Biochemist: The target is acetolactate synthase from Endozoicomonas.

Target sequence: MSSSQQSPKTNYSLTIQCHKKPEVMERLLRVVRHRGFDLESCSMSSSECGKMVSADLDVCSERPIEMLTSQIEKLYDVLYVRQPMAANTMTQESIF

Starting nanobody: EVQLVESGGGLVQAGGSLRLSCVASGIISSNDAMAWYRQPPGNERDWVATINRHGLKYADSVKGRFTVSRDNAKNTLYLQMNSLEPEDTATYYCWDFRNEIWGQGTLVTVSS

Predicted complex (target, then binder):
Amino acid sequence: MSSSQQSPKTNYSLTIQCHKKPEVMERLLRVVRHRGFDLESCSMSSSECGKMVSADLDVCSERPIEMLTSQIEKLYDVLYVRQPMAANTMTQESIF
Amino acid sequence: EVQLVESGGGLVQAGGSLRLSCVASGIISSNDAMAWYRQPPGNERDWVATINRHGLKYADSVKGRFTVSRDNAKNTLYLQMNSLEPEDTATYYCWDFRNEIWGQGTLVTVSS
Repeated sequence: MSSSQQSPKTNYSLTIQCHKKPEVMERLLRVVRHRGFDLESCSMSSSECGKMVSADLDVCSERPIEMLTSQIEKLYDVLYVRQPMAANTMTQESIF
Repeated sequence: EVQLVESGGGLVQAGGSLRLSCVASGIISSNDAMAWYRQPPGNERDWVATINRHGLKYADSVKGRFTVSRDNAKNTLYLQMNSLEPEDTATYYCWDFRNEIWGQGTLVTVSS
């Protein structure tokens, strides 16, 4: 089949800690789309102090994840972005 | 492991200033996100300010009055609090996002 006609994409899981604001998820998703990442899933839950939310995003793109995470980190209501986990980085060797 | 120790709290009159310190026992880099939170008596812990590699962020209630800074050589996060008001009365906590640890807290009491 014609899988070679499109650049390979990588799946990433992101965990983002934000202020609990009505618009914060909209802003996150806008950045995802603007940076050319496909959104595969998203969820939001309250964090420890009740004033923050944790957003879990699964995204997919051929672009480097840093193009997305660096822009997410600049959003005013974003407090912390955990290091992304790539779904396709598994190899026969462990990476330290 | 990282341990956080806050200090600098005390009793101050409204309009006054205090400087809080949070000393880490482990390695803190300029890229690590850290924050100040506060817990007023009988209330939930509220976010005050965050420092990360892209800059500083403040809660609206403290913007313009509080300043966060970091001294990486001393592994210390600071909170300069000016123009203190009675509603700033709280136990102030330091938080390290990477390690998900709290300090023990330091009490700030602002009298009218």

Structural biologist: Every structure and change in binding described here is predicted rather than measured.

Biochemist: Numbering sequentially along each chain, what happens when the binder changes arginine 53 to leucine, tyrosine 58 to phenylalanine and phenylalanine 97 to tyrosine?

Structural biologist: The mutant is predicted to be tolerated, without gain, so the starting design remains our template. In CDR2, position 53 gives up a faint contact with target Glu73, and position 58 loses its backbone hydrogen bond to target Tyr76. In CDR3, Tyr97 keeps the old ring's packing and adds a backbone hydrogen bond to target Arg82, perhaps compensating.

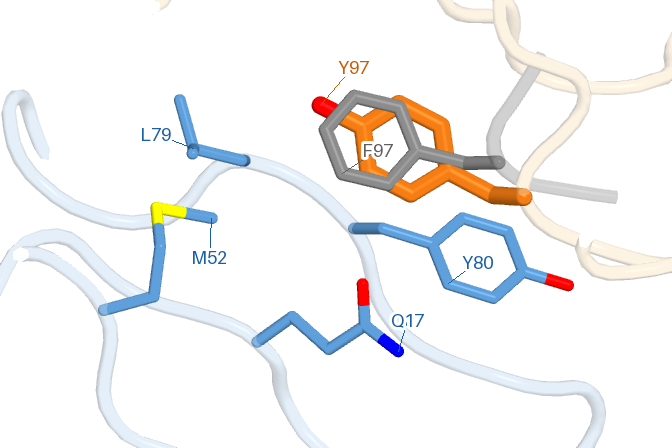
Phenylalanine 97 to tyrosine, with the old side chain gray, the new one orange, and target Gln17, Met52, Leu79 and Tyr80 blue. Here and below, any dashes link polar atoms that lie close in one sampled model; the discussion ignores those that don't recur across predictions.

Biochemist: What about threonine 50 to tryptophan and lysine 57 to tyrosine, in CDR2?

Structural biologist: A predicted loss. Thr50 grazes target Leu79, while Lys57 hydrogen-bonds to the backbone of target Leu75 and Val78. Large rings may fit poorly there, but the mutant cannot be placed reliably, so its contacts are unknown.

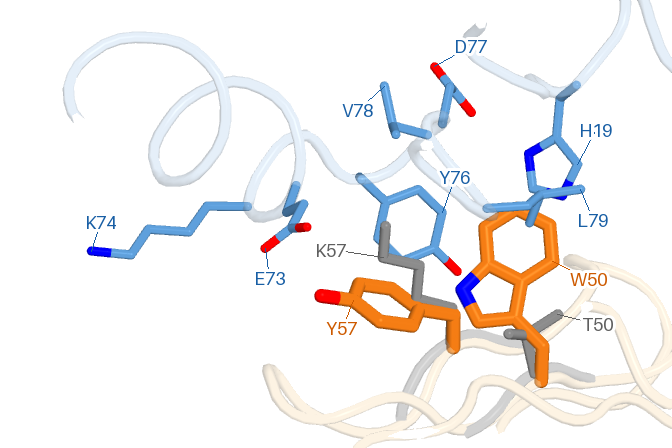
Lysine 57 to tyrosine and threonine 50 to tryptophan, overlaid on the template's pose near target Tyr76, Val78 and Leu79.

Biochemist: And methionine 34 to leucine, in CDR1?

Structural biologist: Predicted binding is essentially unchanged. Neither hydrophobic side chain makes lasting contact with the target.

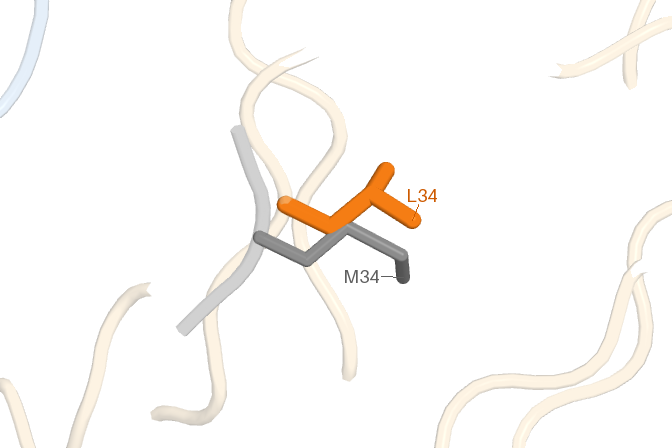
Methionine 34 to leucine, with no target residue near enough to draw.

Biochemist: Histidine 54 to methionine with tyrosine 58 to threonine?

Structural biologist: The modelled interface holds level. Met54 lacks histidine's hydrogen bond to target Glu73 but rests against both Glu73 and Lys74. Thr58 keeps the bond to target Tyr76, which uses the binder's backbone and so need not require a ring.

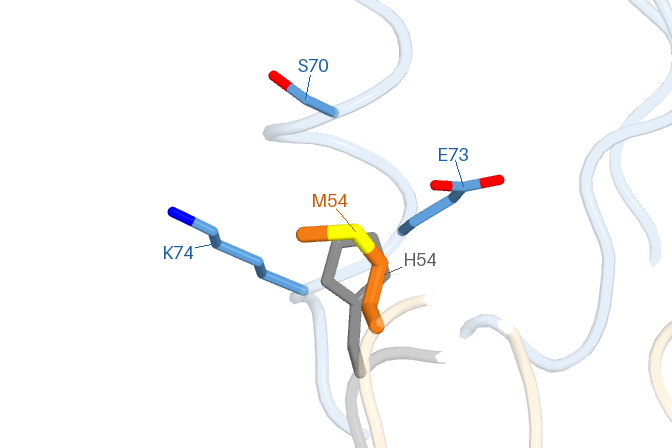
Histidine 54 to methionine, beside target Ser70, Glu73 and Lys74.

Biochemist: How about lysine 57 to threonine, arginine 98 to glutamate and glutamate 100 to aspartate?

Structural biologist: This is expected to be a weaker binder, with no dependable placement. Threonine may not reach the target backbone as Lys57 does. In CDR3, the shorter aspartate could strain the salt bridge Glu100 makes with target Arg82, while position 98 reverses charge nearby. Their effects cannot be separated.

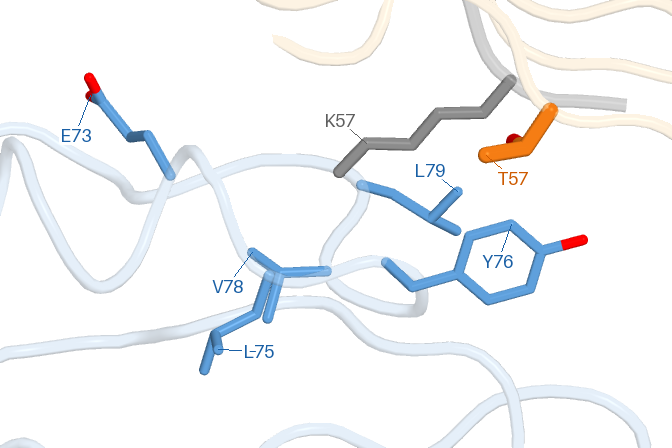
Lysine 57 to threonine, near target Glu73, Leu75 and Val78.

Biochemist: Threonine 50 to arginine, alone?

Structural biologist: It is predicted to be damaging, and the binding geometry becomes uncertain. Thr50 sits at the edge of target Leu79, where a long, charged side chain probably suits neither the space nor the hydrophobic neighbour.

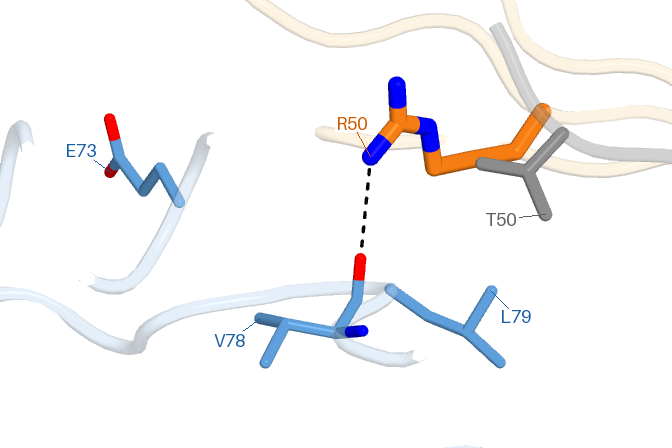
Threonine 50 to arginine, near target Glu73, Val78 and Leu79.

Biochemist: Alanine 33 to isoleucine, asparagine 52 to arginine and tyrosine 58 to arginine?

Structural biologist: The modelled interface deteriorates, leaving no trustworthy arrangement. In the template, Ala33 lies against target Tyr80, Asn52 skims target Glu73 and Leu79, and Tyr58 bonds to target Tyr76. Enlarging the first two may crowd that surface.

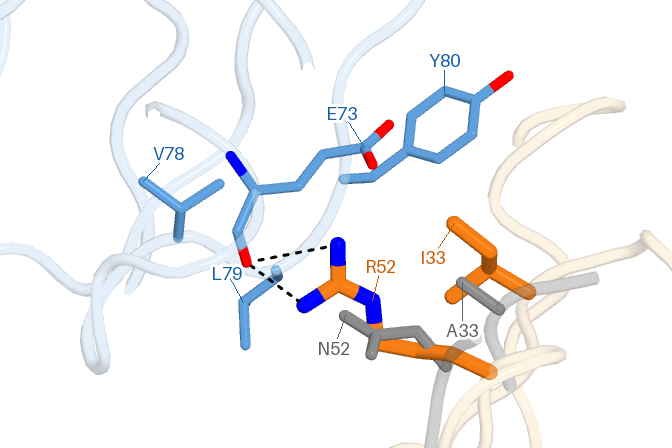
Asparagine 52 to arginine and alanine 33 to isoleucine, near target Glu73, Leu79 and Tyr80.

Biochemist: Histidine 54 to serine with phenylalanine 97 to tyrosine?

Structural biologist: The pair is predicted to be advantageous, and this mutant becomes the template. Ser54 stays against target Glu73, now hydrogen-bonding to its backbone. Tyr97 leaves target Gln17, still covers Leu79 and Tyr80, and bonds through its own backbone to target Arg82. Binder Asn52 also gains a bond to the backbone of target Leu79. The smaller serine may let CDR2 settle closer, though neither replacement is tested alone.

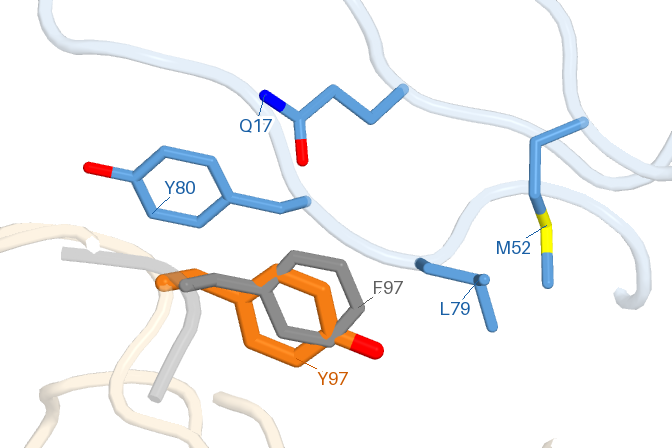
Phenylalanine 97 to tyrosine, among target Gln17, Met52, Leu79 and Tyr80.

Biochemist: What of asparagine 52 to serine, serine 54 to histidine and glutamate 100 to aspartate?

Structural biologist: A large predicted loss, with no credible model of the complex. The outgoing residues bond to the target at the Leu79 backbone, the Glu73 backbone and Arg82, respectively. Shortening two and enlarging the other may disturb several links at once.

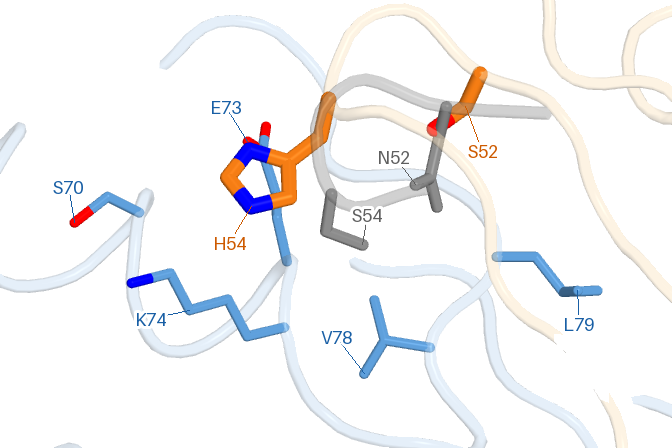
Serine 54 to histidine and asparagine 52 to serine, near target Glu73, Lys74 and Leu79.

Biochemist: Arginine 53 to histidine with tyrosine 97 to phenylalanine?

Structural biologist: Binding is expected to weaken, and the new contacts are unresolved. In this template Arg53 forms a salt bridge with target Glu73, which a shorter, mostly neutral histidine would struggle to keep. Removing the hydroxyl from the ring over target Leu79 and Tyr80 may also matter.

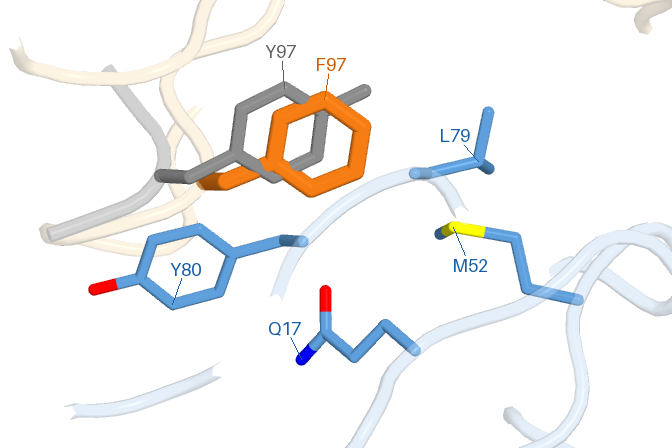
Tyrosine 97 to phenylalanine, among target Gln17, Met52, Leu79 and Tyr80.

Biochemist: And glycine 55 to alanine, in CDR2?

Structural biologist: The modelled interface improves greatly, making this the template. Glycine has no persistent contact, and alanine only brushes target Glu73 and Lys74. Around it, however, binder Thr50 now presses on target Leu79, and binder Asn52 meets target Glu73 and bonds to its backbone, a link binder Ser54 gives up. Alanine restricts backbone freedom, so it may steady the loop in a useful shape.

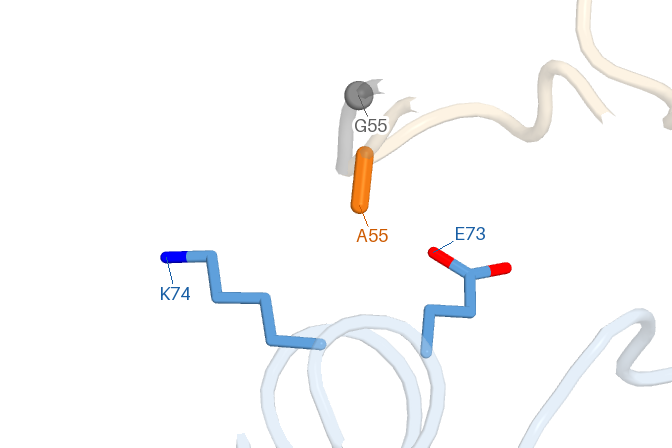
Glycine 55 to alanine, beside target Glu73 and Lys74.

Biochemist: Lysine 57 to alanine, tyrosine 97 to histidine and arginine 98 to lysine?

Structural biologist: This is expected to be a much weaker binder, and where it sits is unclear. Alanine cannot supply lysine's hydrogen bonds to the backbone of target Glu73, Leu75 and Val78. Histidine offers target Leu79 and Tyr80 a smaller, more polar ring. Arg98 bonds to target Arg82 through its backbone, which lysine could also do, but the blame cannot be assigned.

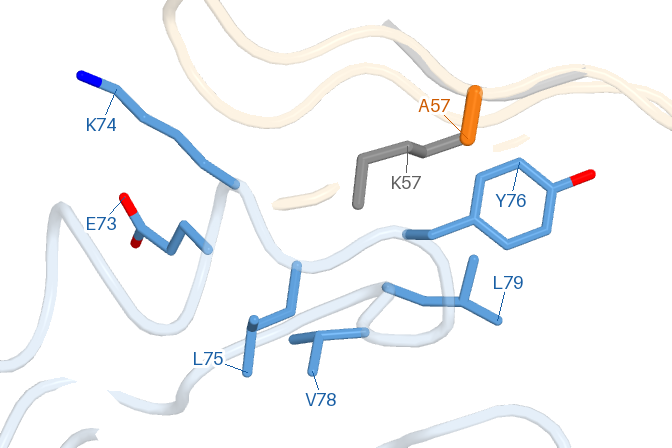
Lysine 57 to alanine, overlaid on the template's pose near target Glu73, Leu75, Val78 and Leu79.

Biochemist: Aspartate 32 to serine, in CDR1?

Structural biologist: It is predicted to be tolerated, and the template stays. Only a glancing contact with target Tyr80 disappears.

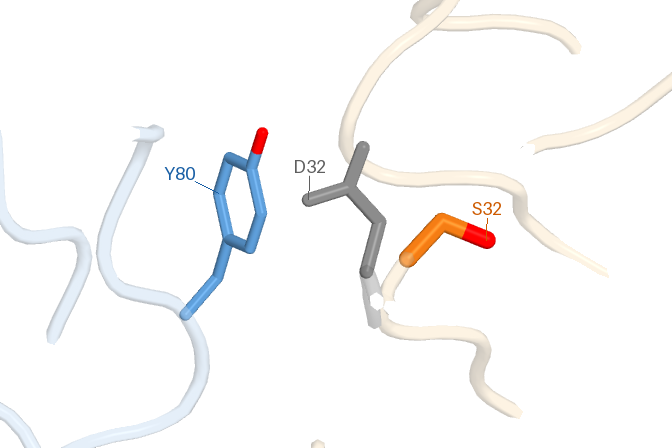
Aspartate 32 to serine, near target Tyr80.

Biochemist: Aspartate 32 to asparagine with arginine 53 to serine?

Structural biologist: Predicted binding hardly moves. Position 32 still just reaches target Tyr80. Arg53 hydrogen-bonds to target Thr69 and lies along Glu73 in a salt bridge, whereas serine offers only a hydrogen bond to that glutamate. The bridge therefore seems dispensable in this template.

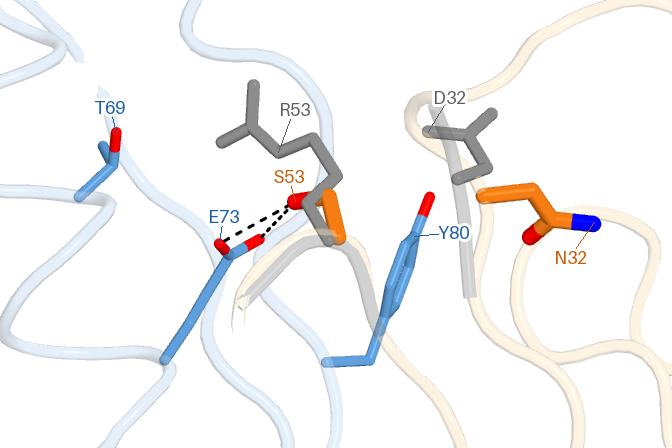
Arginine 53 to serine and aspartate 32 to asparagine, near target Thr69, Glu73 and Tyr80.

Biochemist: What if arginine 53 to serine comes with serine 54 to asparagine and arginine 98 to phenylalanine?

Structural biologist: That combination is predicted to be damaging. Ser53 now scarcely meets target Glu73, though Asn54 keeps a hydrogen bond to it and adds contact with target Ser70. Phe98 retains the backbone bond to target Arg82. With so much preserved, the contacts do not clearly explain the loss.

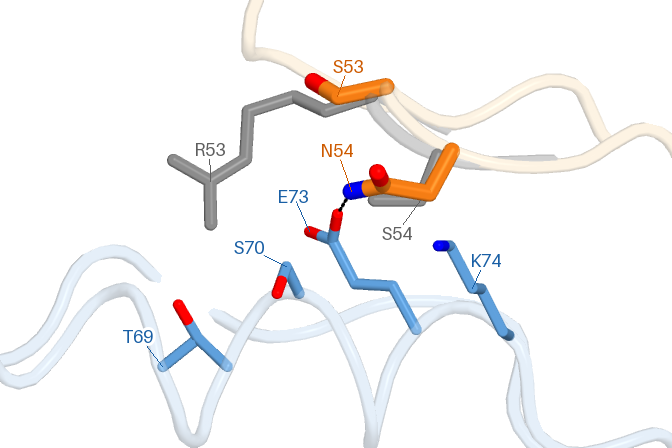
Serine 54 to asparagine and arginine 53 to serine, near target Thr69, Ser70, Glu73 and Lys74.

Biochemist: Serine 54 to glutamate?

Structural biologist: The prediction is about even. Glu54 gains a hydrogen bond to target Ser70 but loses the one to Glu73 and brings like charges together, plausibly cancelling the benefit. Elsewhere, binder Trp47 picks up target Met52, while binder Asn52 loses its packing against target Glu73.

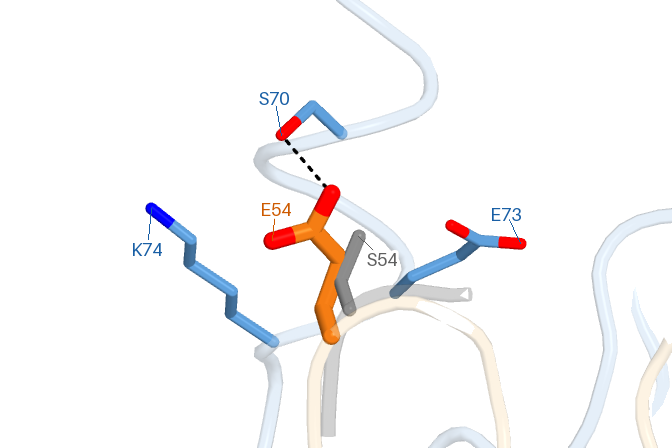
Serine 54 to glutamate, beside target Ser70, Glu73 and Lys74.

Biochemist: Asparagine 31 to histidine, arginine 53 to proline and arginine 98 to asparagine?

Structural biologist: A predicted gain, and all three are carried forward. His31 in CDR1 rests on target Gln83, where asparagine has no stable partner. Pro53 keeps contact with target Glu73 without the salt bridge or the bond to target Thr69, and may stiffen CDR2. Asn98 hydrogen-bonds to target Tyr80 as well as Arg82. Any of these could contribute.

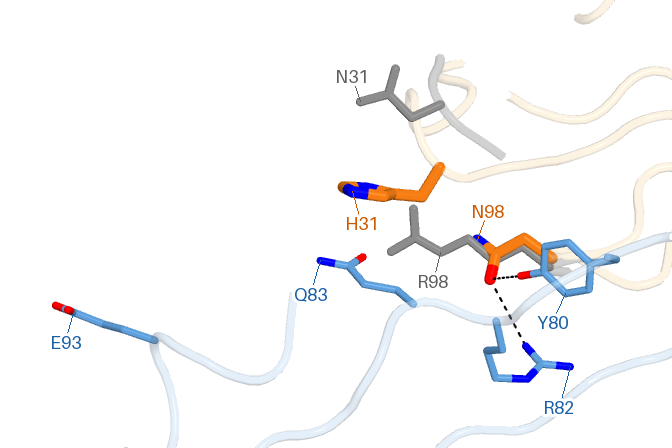
Arginine 98 to asparagine and asparagine 31 to histidine, near target Tyr80, Arg82 and Gln83.

Biochemist: Which design is best overall?

Structural biologist: That mutant, which is expected to be a far stronger binder than the start. It carries His31, Pro53, Ser54, Ala55, Tyr97 and Asn98.

Final sequence: EVQLVESGGGLVQAGGSLRLSCVASGIISSHDAMAWYRQPPGNERDWVATINPSALKYADSVKGRFTVSRDNAKNTLYLQMNSLEPEDTATYYCWDYNNEIWGQGTLVTVSS

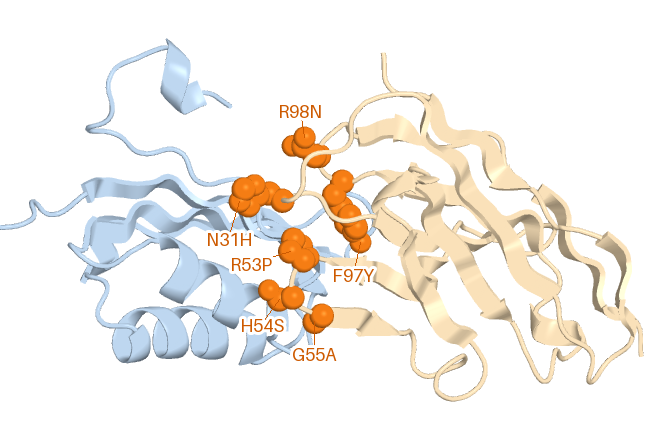
The final complex, with the target pale blue, the binder pale orange and side chains that differ from the start as orange spheres.

Biochemist: So what does this target want from a binder?

Structural biologist: The predictions favor covering target Leu79 and Tyr80, on a strand, with aromatic Trp47 and Tyr97 and small Ala33 and Thr50. They favor hydrogen-bonding side chains, Asn52 and the long Lys57, along the target backbone between Glu73 and Leu79. Beside the helix bearing target Glu73 and Lys74, they prefer a compact, probably stiffer CDR2, with alanine at 55 the clearest single gain.

Around that core, binder Asn98 and Glu100 engage target Arg82, and binder His31 meets target Gln83. The framework's acidic Glu44 and Asp46 pair with target Lys51, although those positions are untested.

Binder positions 32 and 34 appear permissive, and 53 and 54 accept several side chains depending on their neighbours. The predictions argue against bulk at 50 and, from combined replacements only, against enlarging Ala33, replacing Asn52 or Lys57, or shortening Glu100.